The target is the ryanodine receptor Ryr from Siminovitchia acidinfaciens, possibly a single domain of it.

Target sequence: MELREQAENSHEVWALQRVDEGWTYGKKRDDQQKHHPNLLPYSQLKEDEKDYVRNTAMETLKTVISLGYEIRRR

Starting binder: QNVLDWKALKLLTKLALILRYAKDDKKAKAKAIKELVKEVKNMPGISSESANKIIFAFLMVFLGIKRDDDDDDDDDQ

Predicted complex (target, then binder):
Amino acid sequence: MELREQAENSHEVWALQRVDEGWTYGKKRDDQQKHHPNLLPYSQLKEDEKDYVRNTAMETLKTVISLGYEIRRR
Amino acid sequence: QNVLDWKALKLLTKLALILRYAKDDKKAKAKAIKELVKEVKNMPGISSESANKIIFAFLMVFLGIKRDDDDDDDDDQ
């Protein structure tokens, strides 16, 4: 739950920021036309792309723990 | 006694995604780094030293700044 909820929320915030910058969905990343394959709702991402977002969330957690932080779950 | 709450972790994960997606675009990279620095330094209760440690760790982990960059031209040696 924690990592998946973190991943979903972070993806949605990232996606909104990209849309605000003029990006749209495209099947392949295209920086010239501002297309990105992950500009979909999280639930509609392919499993490989969901794995990428979840991996980013896990690496973020690992990184802060390696710096000596503890996560309060409130 | 460094404790992060769930809200701070969500912020850091967003910043990590921004960094990862900016890797090939110098303008996007500079913007992502500036955002990371600003948001981390504004985290409640964080010291400047702790903020710098988080910032450097994220640059290394998510922008791919690694030792293999050192092998070729030794970082302005």

All structures and effects on binding described here come from computation, not from experiment.

## Design 1: position 58

The first replacement is F to A at position 58, in the binder's third helix, where the ring rests against the target's T60, T63 and V64. This is predicted to impair binding severely, so the starting binder remains the incumbent, the best design so far. The variant cannot be placed reliably on the target. A methyl group probably leaves too much of this patch uncovered.

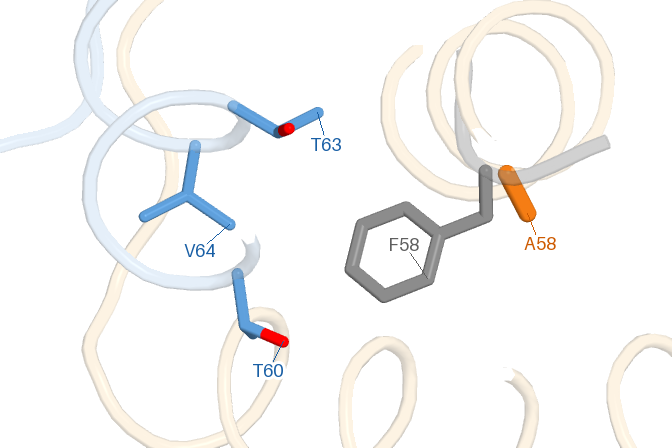
F to A at position 58, overlaid on the earlier pose near target T60, T63 and V64, with the old side chain gray, the new one orange and target residues blue. In every panel, a dashed line is a polar contact in that particular model; only those that persist from model to model count as bonds in the text.

## Design 2: position 2

Next comes N to L at position 2. In the binder's short strand, N2 touches target Y69 and pairs backbones with E70. Predicted binding is essentially unchanged, and the incumbent stays. Leucine keeps both interactions and adds target G68, suggesting that the backbone matters more here than the side chain.

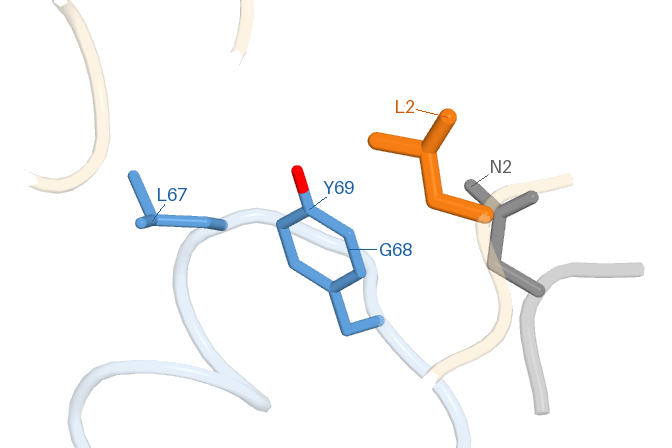
N to L at position 2, beside target L67, G68 and Y69.

## Design 3: position 10

In the first helix, K10 lies against target N9. The replacement, K to T at position 10, is predicted to improve binding greatly, and this design becomes the incumbent. Threonine keeps N9, adds contact with target S10 and hydrogen-bonds to it through the backbone, while binder K31 loses its salt bridge to target E21. A compact side chain may let the helices sit closer together.

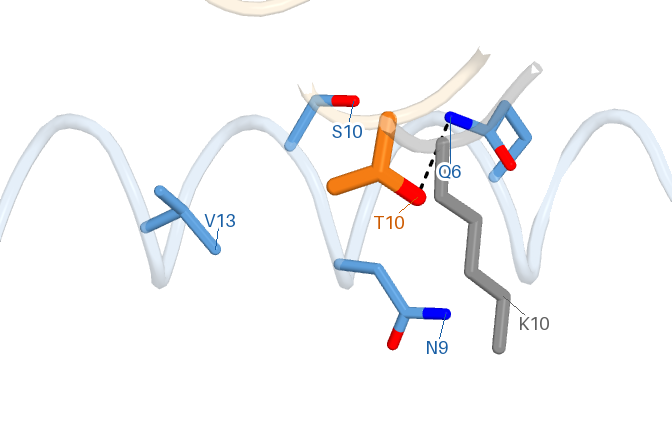
K to T at position 10, among target Q6, N9, S10 and V13.

## Design 4: position 20

This design tries R to H at position 20, in the first helix. The arginine leans on target Y52 and T56 and hydrogen-bonds to N55 and T56. A large loss of binding is predicted, so R20 stays. Histidine retains only Y52, and other contacts rearrange. It is probably too short to reach arginine's polar partners.

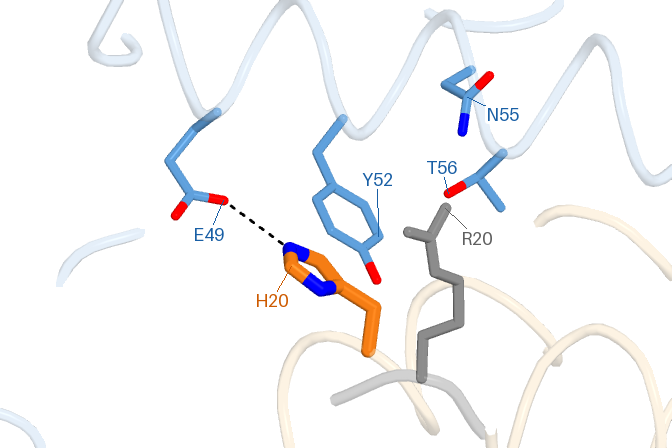
R to H at position 20, with target E49, Y52, N55 and T56.

## Design 5: position 62

The third helix's F62 covers target E59 and T60. Replacing F to H at position 62 is predicted to impair binding, and the incumbent holds. Histidine still touches E59 and forms a hydrogen bond to T60, but binder A57 loses target L67. The new bond apparently does not make up for the loss of a nonpolar ring.

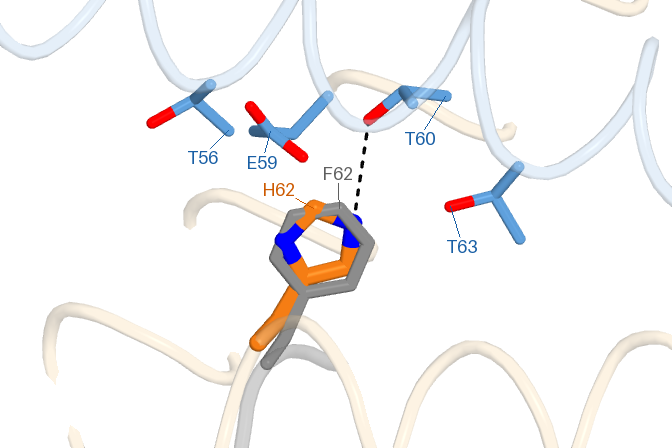
F to H at position 62, near target T56, E59, T60 and T63.

## Design 6: position 57

On the same helix, A57 meets target L67, and the replacement is A to D at position 57. It is predicted to impair binding sharply and is dropped. Aspartate still touches L67, likely a costly place for a charge that prefers water. Among other shifts, binder R20 loses its hydrogen bond to target N55.

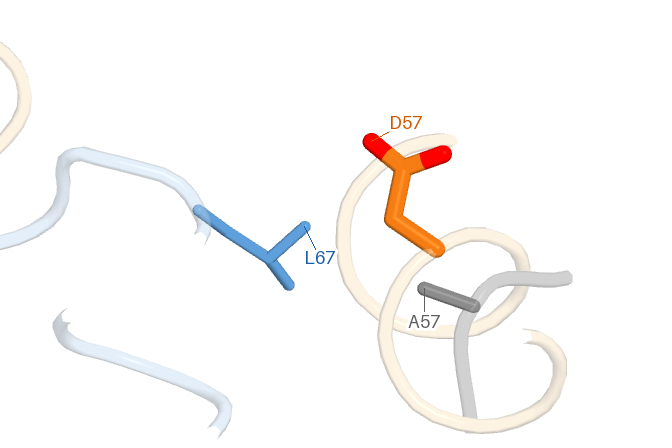
A to D at position 57, beside target L67, with the old binder overlaid on the new pose.

## Design 7: position 22

Here the replacement is A to N at position 22, a first-helix residue that only grazes R29 in a target loop. The change is predicted to improve binding, giving a new incumbent. Asparagine hydrogen-bonds to R29, and binder T13 gains contact with target T56. An amide can accept a hydrogen bond from arginine, which plausibly explains the benefit.

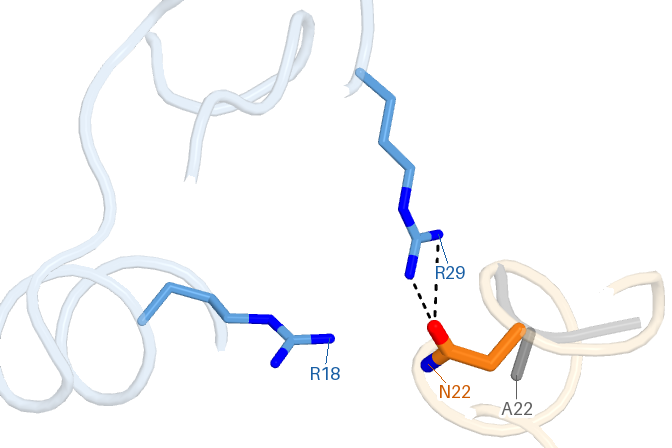
A to N at position 22, near target R18 and R29.

## Design 8: position 10

The incumbent's T10 touches target N9 and S10, with a backbone hydrogen bond to the latter. With T to V at position 10, binding is predicted to improve, and valine is carried forward. The local contacts persist, while binder W6 trades target I71 for E5 and binder T13 loses target T56. Valine is shaped like threonine but lacks the hydroxyl, so this snug spot may prefer a nonpolar group.

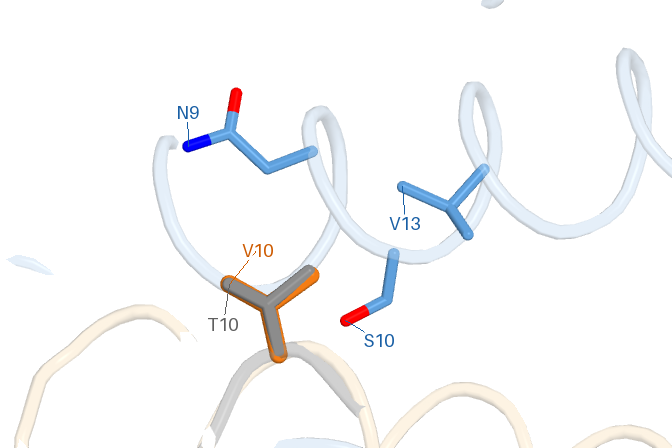
T to V at position 10, facing target N9, S10 and V13.

## Design 9: position 12

In the first helix, L12 makes only glancing contact with target T60 and V64. The replacement is L to N at position 12. Predicted binding falls steeply, and the leucine stays. Asparagine brushes only T60, and binder Y21 loses a hydrogen bond to target E49. These contacts hardly explain so large an effect; perhaps leucine supports the binder's own fold.

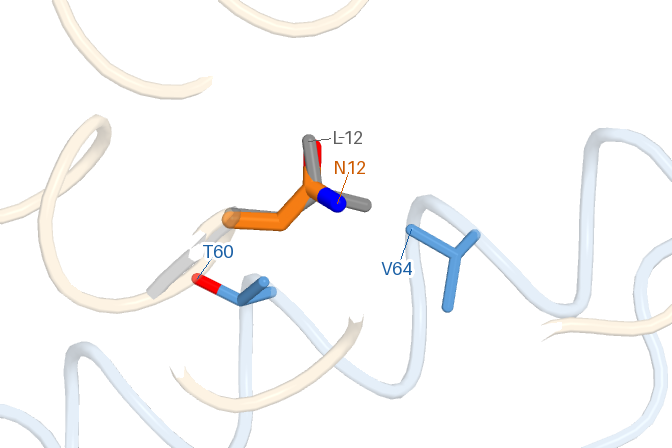
L to N at position 12, near target T60 and V64.

## Design 10: position 50

This design makes the replacement S to Q at position 50, where the third helix just skims target Y69. No real change in binding is predicted, so the incumbent stands. Glutamine touches Y69 just as lightly, as might be expected at the rim of an interface.

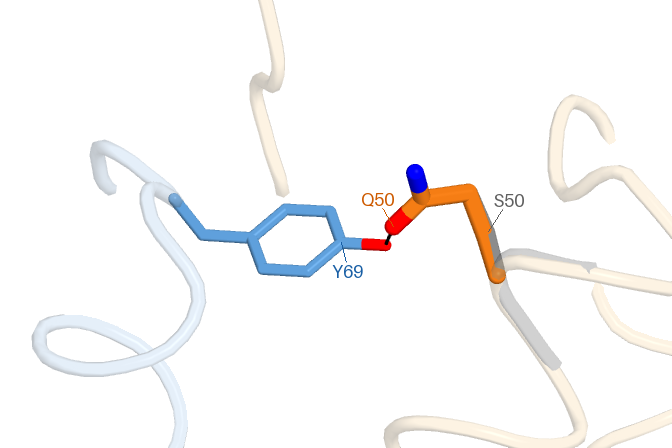
S to Q at position 50, beside target Y69.

## Design 11: position 54

One helical turn along, I54 sits against target Y69. Predicted binding holds level with I to L at position 54, which is not adopted. Leucine reaches target L67 as well as Y69, and binder F58 gains target V64, but binder A57 loses L67. The two hydrophobic isomers seem to serve equally well.

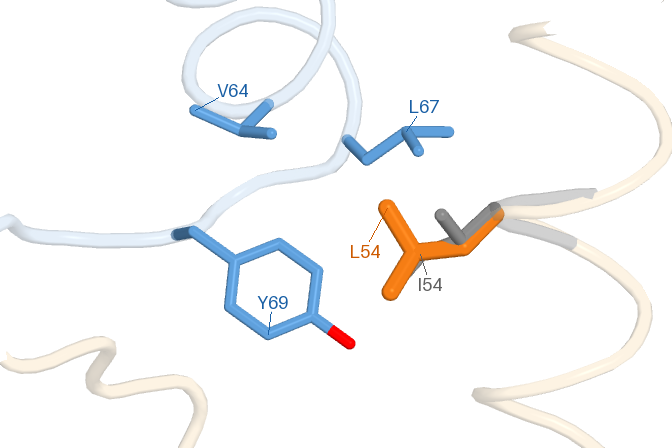
I to L at position 54, with target V64, L67 and Y69.

## Design 12: position 16

The first helix's A16 lies just within reach of target T56 and T60. Replacing A to K at position 16 is predicted to impair binding heavily, leaving the incumbent in place. No dependable bound arrangement emerges. The likely problem is that a long, charged side chain cannot fit where a methyl group faces the target's helix.

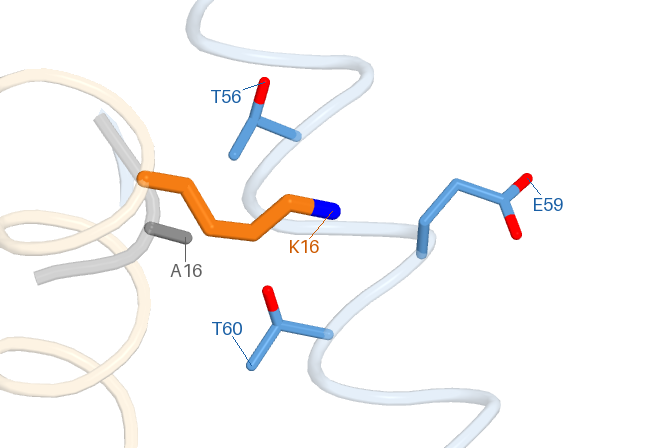
A to K at position 16, near target T56, E59 and T60.

## Design 13: position 6

Next is W to E at position 6, at the start of the first helix. The tryptophan touches target E2, E5, Q6 and R73 and shares a backbone hydrogen bond with R72. The predicted effect on binding is negligible, and W6 stays. Glutamate keeps only R73, but touches target M1 and hydrogen-bonds to its backbone. Binder L9 and V10 also meet M1, so the target's chain end may shift to compensate.

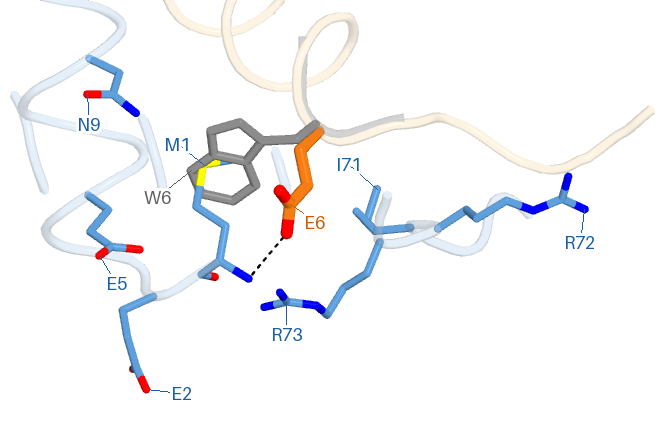
W to E at position 6, among target M1, E2, E5, N9, I71, R72 and R73.

## Design 14: position 9

Binder L9, in the first helix, nestles among target Q6, L61 and I71. The replacement L to I at position 9 leaves predicted binding about where it was, and the incumbent remains. Isoleucine keeps the same partners, though binder L4 loses target I71. This largely hydrophobic site appears to accept either branching pattern.

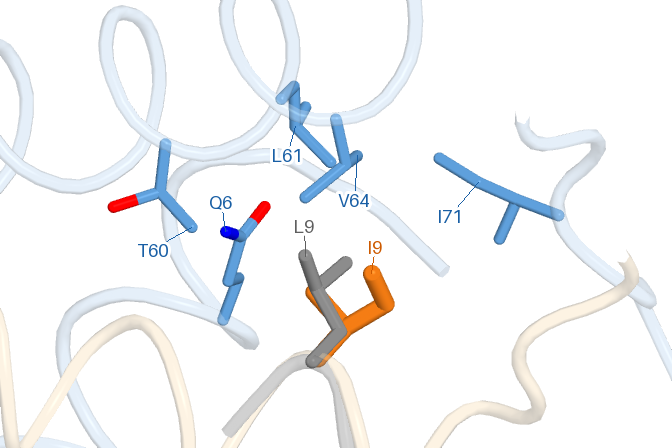
L to I at position 9, surrounded by target Q6, T60, L61, V64 and I71.

## Design 15: position 4

In the binder's strand, L4 lies against target V64, Y69 and I71, while its backbone pairs with E70 and R72. For L to M at position 4, binding is predicted to stay much the same, so leucine is kept. Methionine preserves all these interactions, presumably because it is also nonpolar and similar in size.

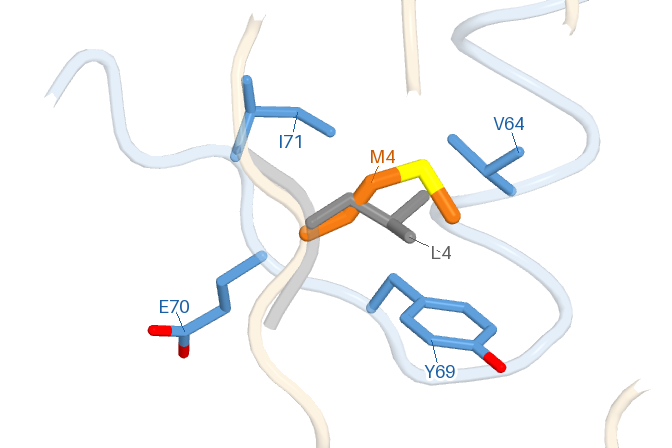
L to M at position 4, with target V64, Y69, E70 and I71.

## Design 16: position 4

The same leucine, tucked against target V64, Y69 and I71, now undergoes the replacement L to K at position 4. This is predicted to impair binding drastically, and the incumbent is retained. The variant has no trustworthy position on the target. Since flexible methionine is tolerated, the likely obstacle is lysine's charge in a hydrophobic pocket.

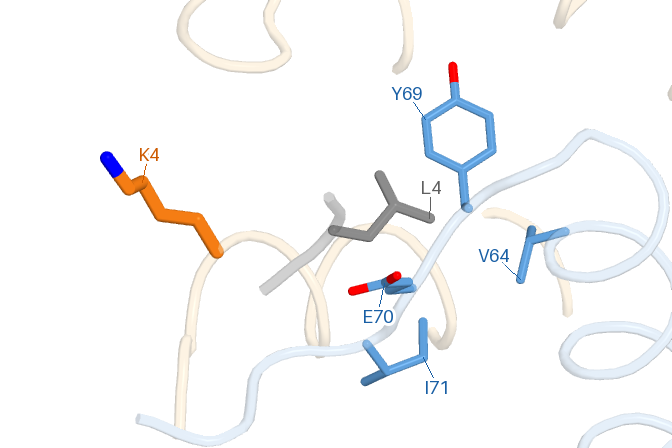
L to K at position 4, overlaid on the earlier pose near target V64, Y69, E70 and I71.

## Design 17: position 10

This design has V to H at position 10, where valine touches target N9 and S10 and its backbone bonds to S10. The prediction is for much weaker binding, so V10 stays. Histidine touches only target Q6, and binder W6 loses target E5, Q6 and its backbone bond to R72, despite new contacts farther along the binder. Like lysine, histidine is probably too large here.

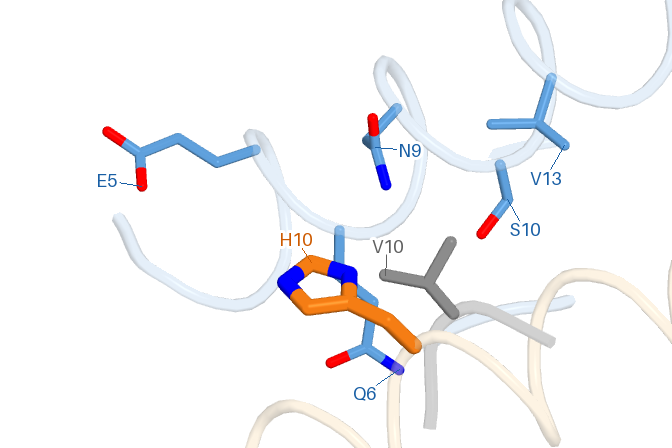
V to H at position 10, near target E5, Q6, N9, S10 and V13.

## Design 18: position 6

The replacement here is W to T at position 6, removing the ring that touches target E2, E5, Q6 and R73. Binding is predicted to be largely unaffected, and the incumbent is unchanged. Threonine touches target M1 and R73 and loses the backbone bond to R72, while binder V10 gains M1. As with glutamate, the large ring appears dispensable.

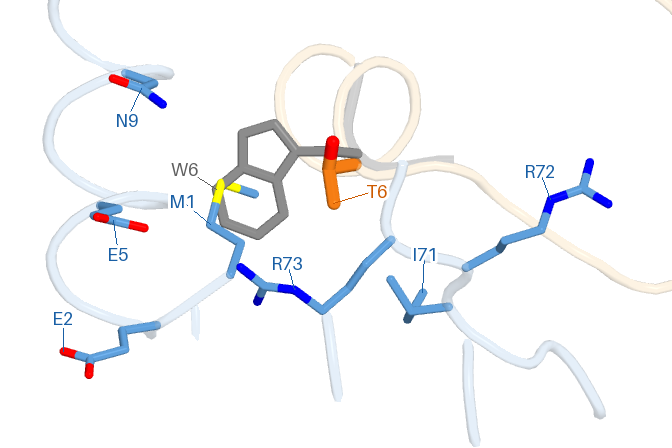
W to T at position 6, among target M1, E2, E5, N9, I71, R72 and R73.

## What the target wants

The best design overall is design 8, which carries V10 and N22 and is predicted to bind far better than the starting binder, with a confidently modelled interface.

Final binder: QNVLDWKALVLLTKLALILRYNKDDKKAKAKAIKELVKEVKNMPGISSESANKIIFAFLMVFLGIKRDDDDDDDDDQ

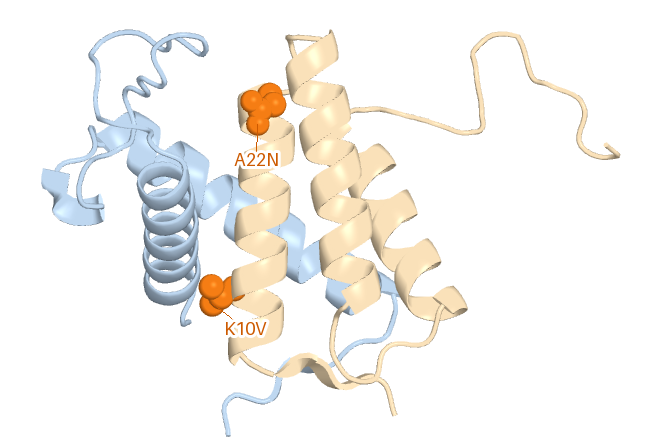
The final complex, with the target pale blue, the binder pale orange and side chains that differ from the start as orange spheres.

The predictions favor a hydrophobic center: leucine or methionine at binder position 4 against target V64, Y69 and I71, leucine or isoleucine at 9 and 54, and phenylalanine at 58 and 62 along the target helix bearing T60. Leucine is also preferred at 12, despite its slight contact.

Where space appears tight, they favor small nonpolar side chains, with valine at binder position 10 and alanine at 16 and 57. Polar groups help where they have partners: binder R20 reaches target Y52, N55 and T56, and binder N22 meets target R29. Binder positions 2, 6 and 50 tolerate the replacements tried.

The predictions argue against charge at binder positions 4, 16 and 57, bulk at 10, polar replacements at 12 and 62, and shorter side chains at 20 and 58.